Sequence changes in a minibinder modelled against a PEGA domain-containing protein

The target is a PEGA domain-containing protein from Sorangium cellulosum.

Target sequence: MLPEDLPLATGHKVPEGHGMLEVIAGSGDTLFVDGRKVGTGSVKLPLAPKDGAYEIRAKLRDEERVRFALVKAGRLTRLRIAPPWRR

Starting binder sequence: DDDDDDDDELMDEIHRELRELVREYQGGDSDDAENGVSFDGSGDPARARRIFDRLYREAKAEALARRAAS

Structure prediction before any mutation:
Amino acid sequence: MLPEDLPLATGHKVPEGHGMLEVIAGSGDTLFVDGRKVGTGSVKLPLAPKDGAYEIRAKLRDEERVRFALVKAGRLTRLRIAPPWRR
Amino acid sequence: DDDDDDDDELMDEIHRELRELVREYQGGDSDDAENGVSFDGSGDPARARRIFDRLYREAKAEALARRAAS
């Protein structure tokens, strides 16, 4: 038996078999996950784990930053995407 | 029949193996991800996806082999 693996700071609901992805980017960034717009600035959304990576894009003007990340069921994965001037 | 815990353990092992493989590939740890593994694809996203997918498959194969051996 393992201790609780997901640090929940709130009473946030996560569907069974899903993890949470939090993407923290700049306030002007438009955020995409697997090509679908999910918000701006920062987002926190439940995602089902898949056999492979999610593609996360942060778009600001003509700049895109791309990350590939795994999501694990029952875990919060926090991804920070620095603005282009900080890299 | 409580094999749900085994699936969580497999995912933990995959994440551990993948984190090590990504660290070796990048030449260091990334501070981009907390409680997870991430890989920078900003320069050449198509190539980076292929690399990360390969490392993921290697990590998964290693994790499965460890479970079969134990």

All structures and effects described here are computational predictions, judged at the binding interface rather than measured.

The starting binder is the template for the first mutant, which carries G36Y and D40V. The binder's G36 only grazes target T77, while D40, on a binder strand, lies against target R67 and forms a salt bridge with it. Computed binding goes down, and the template stays. The mutant cannot be placed reliably on the target, so its contacts offer no explanation, although valine necessarily gives up the charge pairing.

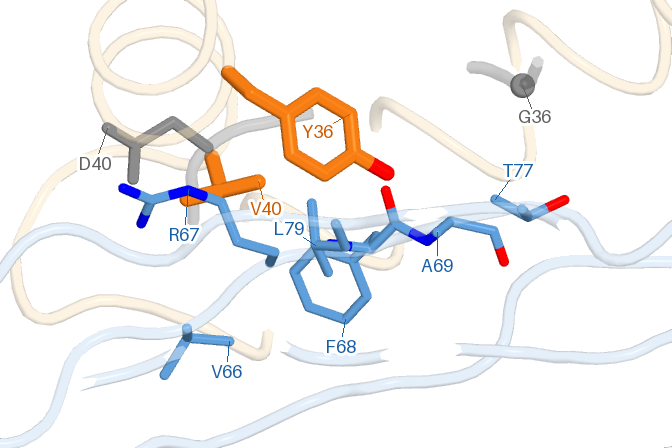
G36Y and D40V laid onto the template's pose near target R67, F68 and T77, with old side chains gray, new ones orange and target residues blue. The close-ups each come from a single predicted structure, whose polar contacts are dashed; the text counts only contacts that most of the models share.

R49E and K60S both lie in the binder's third helix. R49 rests on target F68, near the like charge of target K50, and K60 pairs with target D51. The combination is predicted to be severely damaging and is dropped. Again there is no dependable pose. Serine cannot keep the salt bridge to D51, but the charge reversal at 49 could be just as responsible.

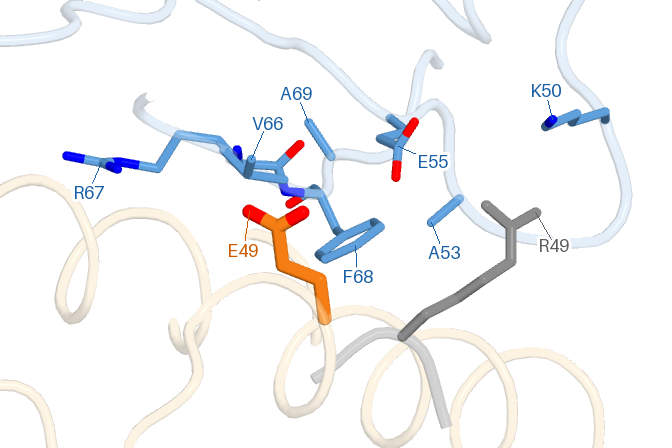
R49E laid onto the template's pose, near target K50, E55 and F68.

The next mutant makes three loop changes, A33S, E34Q and G41K. A33 brushes target R78 and L79, E34 holds R78 through packing, a salt bridge and a backbone hydrogen bond, and G41 bonds backbone to backbone with target V66. It underperforms in silico and is set aside. The binder shifts, Q34 and K41 find no steady partner, and the neighboring D32 and N35 lose their bonds to the target. One possibility is that position 41 needs glycine's flexibility, though that change is not tested alone.

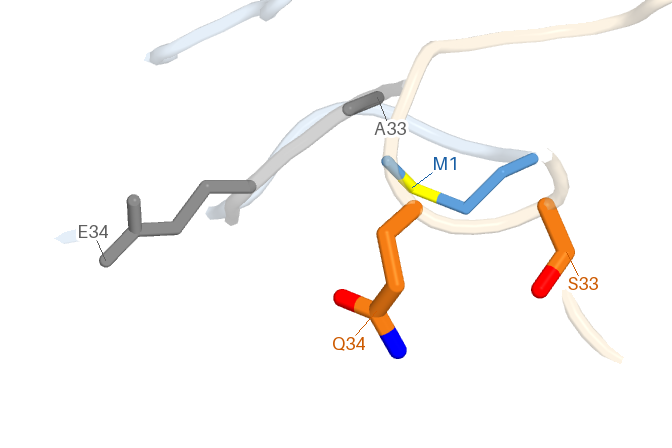
A33S and E34Q, with the old binder laid onto the new pose and target M1 drawn.

D12E and R49W alter two helices. D12, in the second helix, forms salt bridges with target K72 and R75, and R49 is the arginine on target F68. The pair is predicted to be tolerated, with no real gain, so the template is kept. E12 makes the same salt bridges and W49 still covers F68, which suggests that either acid serves at 12 and that position 49 can do without a positive charge.

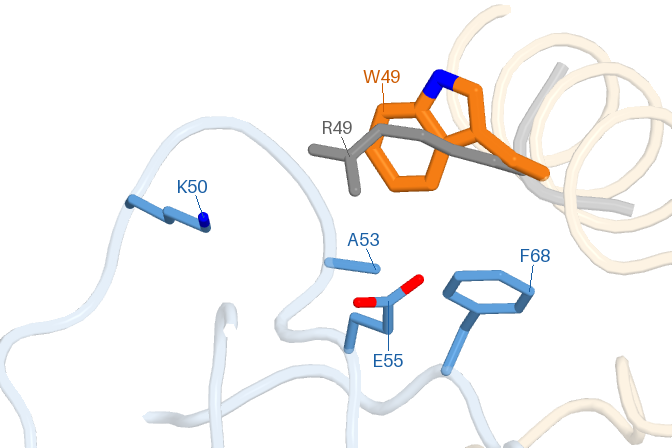
R49W beside target K50, A53, E55 and F68.

L18H replaces a second-helix leucine that leans on target L70, and D40H replaces the aspartate paired with target R67. Predicted affinity falls, and neither change is kept. H18 still reaches L70, but H40 has no lasting contact, and the binder's N35, V37 and G41 lose hydrogen bonds to the target backbone. Losing the acid may loosen the strand, and histidine is also a more polar partner for L70 than leucine is.

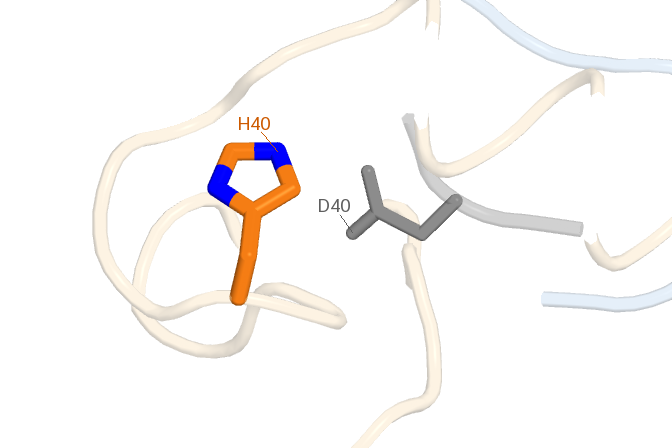
D40H, with the old binder laid onto the new pose and no target residue near enough to draw.

D40V returns, now with S42M. Next to D40's salt bridge, the loop residue S42 hydrogen bonds to target R67 and to the backbone of target V66. This mutant is disfavored by the calculation and discarded. V40 still packs against R67, but M42 makes no steady contact, and the binder's D32 lets go of target R67 and R80. A new salt bridge from binder R49 to target E55 does not compensate. The likely trouble is that two hydrophobic side chains now stand where R67 had polar partners.

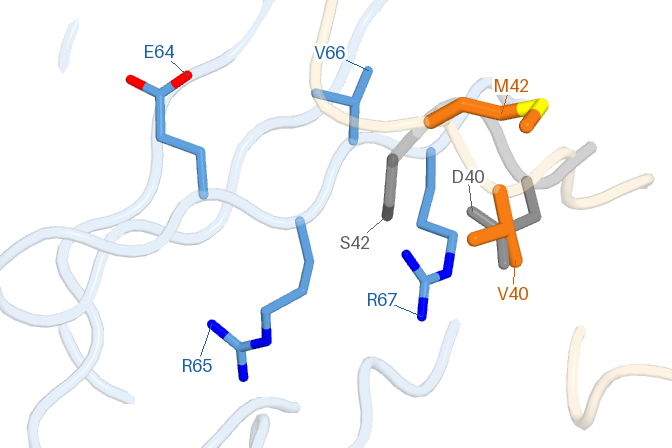
D40V and S42M alongside target E64, R65, V66 and R67.

The following mutant combines D32Y and F39Q. The loop residue D32 pairs with target R67 and bonds to the backbone of target R80, while F39, on the strand, shares backbone hydrogen bonding with target F68. Computed binding drops, leaving the template unchanged. The pose moves, neither new residue holds a contact, and the binder's E34 and N35 lose their bonds to target R78 and L76. Tyrosine cannot offer R67 a negative charge, and glutamine may support the strand less well than phenylalanine.

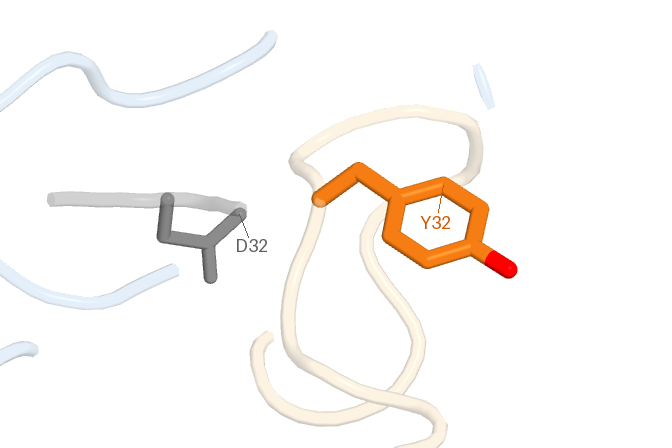
D32Y, with the old binder laid onto the new pose and no target residue within drawing range.

A33V is then paired with E34Q, at the alanine that skims target R78 and L79 and the glutamate that grips R78. The pair is predicted to be advantageous and becomes the template. Q34 keeps the backbone bond and the packing on R78 without the salt bridge, and V33 lightly touches target T77, R78 and L79. The contacts say little about the gain, though a β-branched valine may favor an extended backbone here. The result also suggests that E34Q alone does not explain the earlier loss with A33S and G41K.

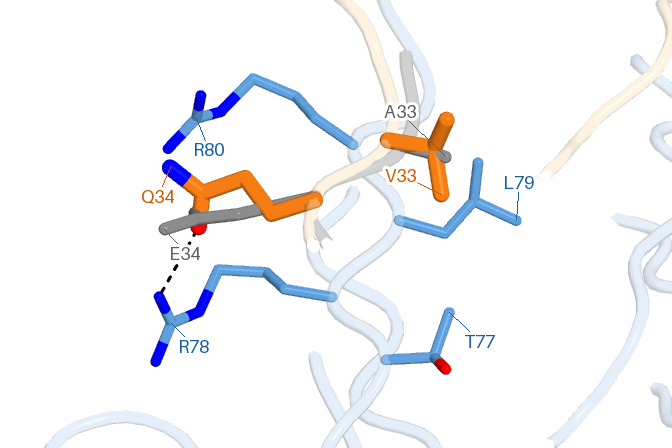
A33V and E34Q against target T77, R78, L79 and R80.

On this template come D5L and D32E. D5, in the first helix, has no steady contact with the target, and D32 is the acid linked to target R67 and R80. Predicted affinity rises, and both changes are carried forward. L5 now packs against target K50 and D51, and E32 preserves the links to R67 and R80, although binder S42 loses its backbone-to-backbone bond with target V66. Leucine probably adds buried surface while removing a negative charge near D51, and the longer acid may reach R67 more comfortably.

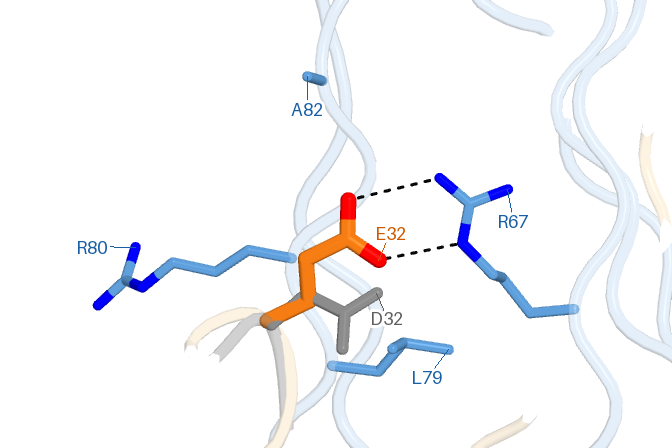
D32E with target R67, L79, R80 and A82.

Q34L, P45R and F52Y are tried together. Q34 packs on and hydrogen bonds to target R78. In the third helix, P45 sits on target V66, and F52 covers target A53, F68, A69 and L70. Computed binding goes down sharply, and the template stands. The binder slides, leaving L34 away from R78, R45 close to the like charge of target R57, and Y52 touching only A53 and F68. Lost hydrogen bonding, charge repulsion and a hydroxyl on a hydrophobic patch could each contribute.

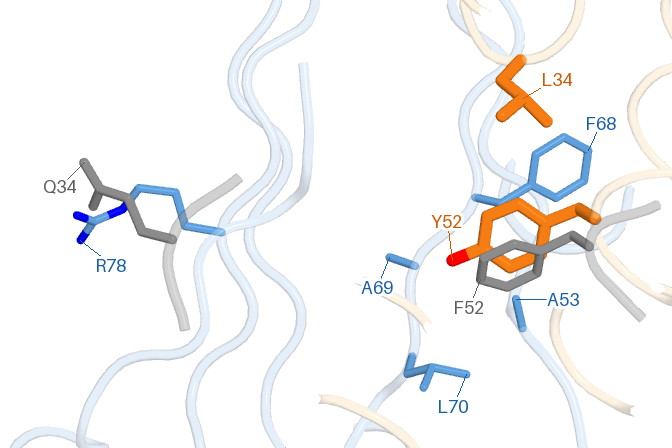
Q34L and F52Y, with target A53, F68, A69, L70 and R78.

Next are H15F, at a second-helix histidine resting on target L70, and E32D, which shortens the acid paired with target R67. The mutant underperforms the template in silico and is not adopted. F15 contacts both L70 and target K72, but D32 keeps only its backbone bond to target R80. The missing salt bridge is a plausible cause, though aspartate did make it in the starting binder and the bulkier F15 may share the blame.

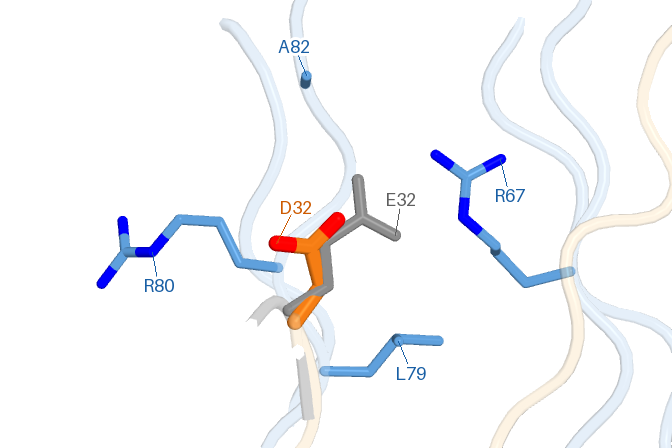
E32D near target R67, L79, R80 and A82.

E32D is also combined with V33F. E32 bonds to target R67 and R80, and V33 lies lightly along target T77 to L79. The calculation disfavors the pair, and the template is retained. D32 loses both bonds, and F33 merely grazes target R78, while binder N35 gains a hydrogen bond to target R75. Both mutants that restore aspartate lose the R67 salt bridge, which points toward glutamate in this version of the loop. The large ring at 33 may displace the loop further.

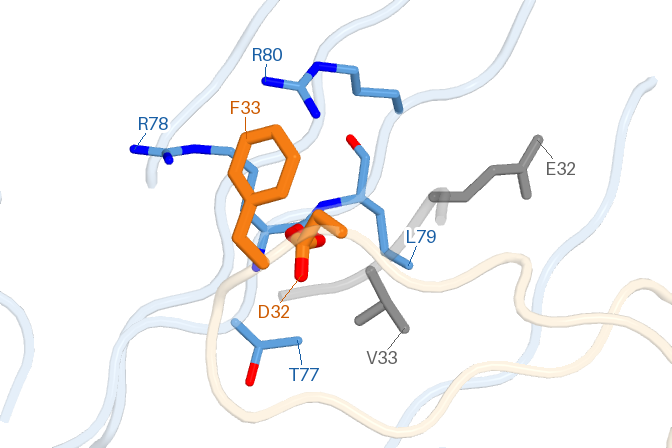
E32D and V33F, with the old binder laid onto the new pose beside target T77 to R80.

G41Q and K60R change the glycine bonded to the backbone of target V66 and the lysine paired with target D51. Predicted affinity falls steeply, and both are rejected. R60 keeps the salt bridge, but Q41 scarcely reaches V66, and the binder's V37 and F39 lose their backbone bonds to target L70 and F68. Since the disruption runs along the strand, G41Q is the likelier culprit. As with G41K, a side chain here may prevent the backbone shape that pairing requires.

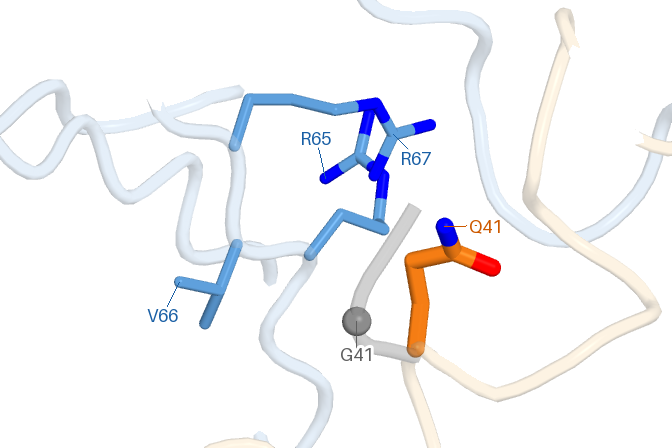
G41Q, with the old binder laid onto the new pose beside target R65, V66 and R67.

Another mutant brings together D1S, H15V and G28D. The loop residues D1 and G28 have no steady target contact, while H15 lies on target L70. Computed binding goes up, and this becomes the template. S1 and D28 remain without steady partners, V15 packs on target K72, and binder V37 trades its backbone bond with L70 for packing against it. A compact hydrophobic residue at 15 may let this region settle better, but indirect effects of the other two changes cannot be excluded.

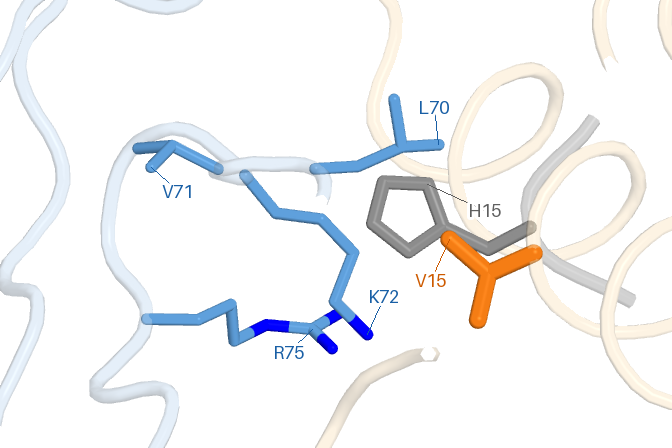
H15V among target L70, V71, K72 and R75.

V37R is tested with K60R. V37 is the strand residue now packed on target L70, and K60 still pairs with target D51. The mutant is predicted to be highly damaging and is not kept. It yields no trustworthy pose, so any reason is tentative. A long, charged side chain should suit L70 poorly, but K60R has now appeared in two large losses and cannot be assumed harmless.

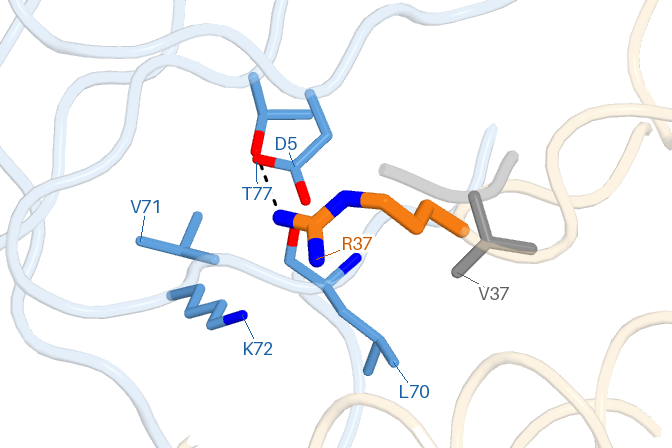
V37R near target D5, L70, V71, K72 and T77.

L5P and Y56K act on the same target loop. L5 packs on target P49, K50 and D51, while Y56, in the third helix, hydrogen bonds to D51 and lies against target D51, G52 and L70. The calculation strongly disfavors this mutant, and the template holds. P5 makes no steady contact. K56 still touches L70 and bonds to the backbone of K50 and D51, but the salt bridge between binder K60 and D51 disappears. Proline probably disturbs the first helix, and lysine lacks the broad ring that covered the loop.

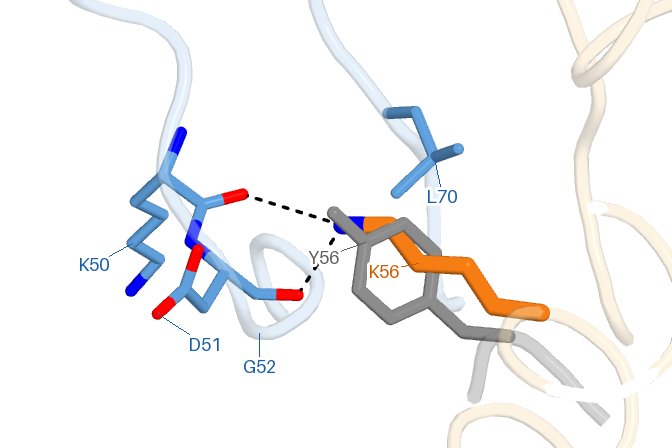
Y56K beside target K50, D51, G52 and L70.

The best design is therefore the template carrying D1S, D5L, H15V, G28D, D32E, A33V and E34Q. Its interface is modelled with confidence, and its predicted binding is far better than that of the starting binder.

Final binder sequence: SDDDLDDDELMDEIVRELRELVREYQGDDSDEVQNGVSFDGSGDPARARRIFDRLYREAKAEALARRAAS

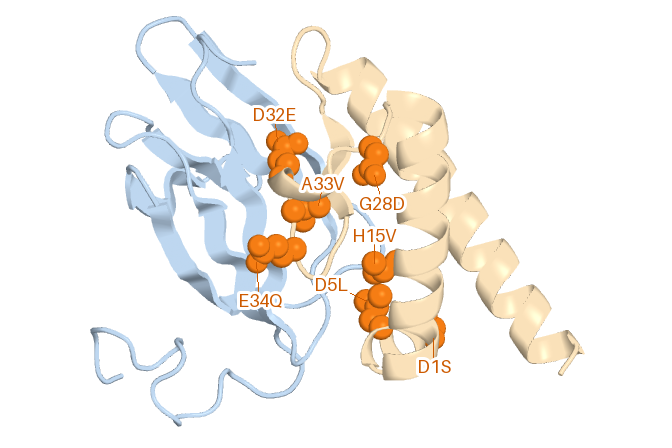
The whole final complex, with the target pale blue, the binder pale orange and side chains that differ from the start shown as orange spheres.

The predictions favor a binder that pairs its backbone with the target's strands, through positions 39 and 41 against F68 and V66, and positions 32 to 35 against the stretch from L76 to R80. That arrangement does best with glycine at 41, valine at 33 and glutamine at 34. Around target R67 they favor glutamate at 32, aspartate at 40 and a small hydrogen-bonding serine at 42, and either acid at 12 suits target K72 and R75.

Hydrophobic packing supplies much of the rest. The binder's L18, V37 and F52 cover target L70, with F52 also on F68, while V15 meets target K72 and P45 meets target V66. The target loop around D51 is best served by leucine at 5, tyrosine at 56 and lysine at 60.

Because every mutant combines changes, these preferences remain inferences. The calculations argue against removing the acids around target R67, adding a long side chain at 41, placing polar or charged groups on the F68 and L70 patch, bringing a positive charge up to target R57, or putting proline into the binder's first helix.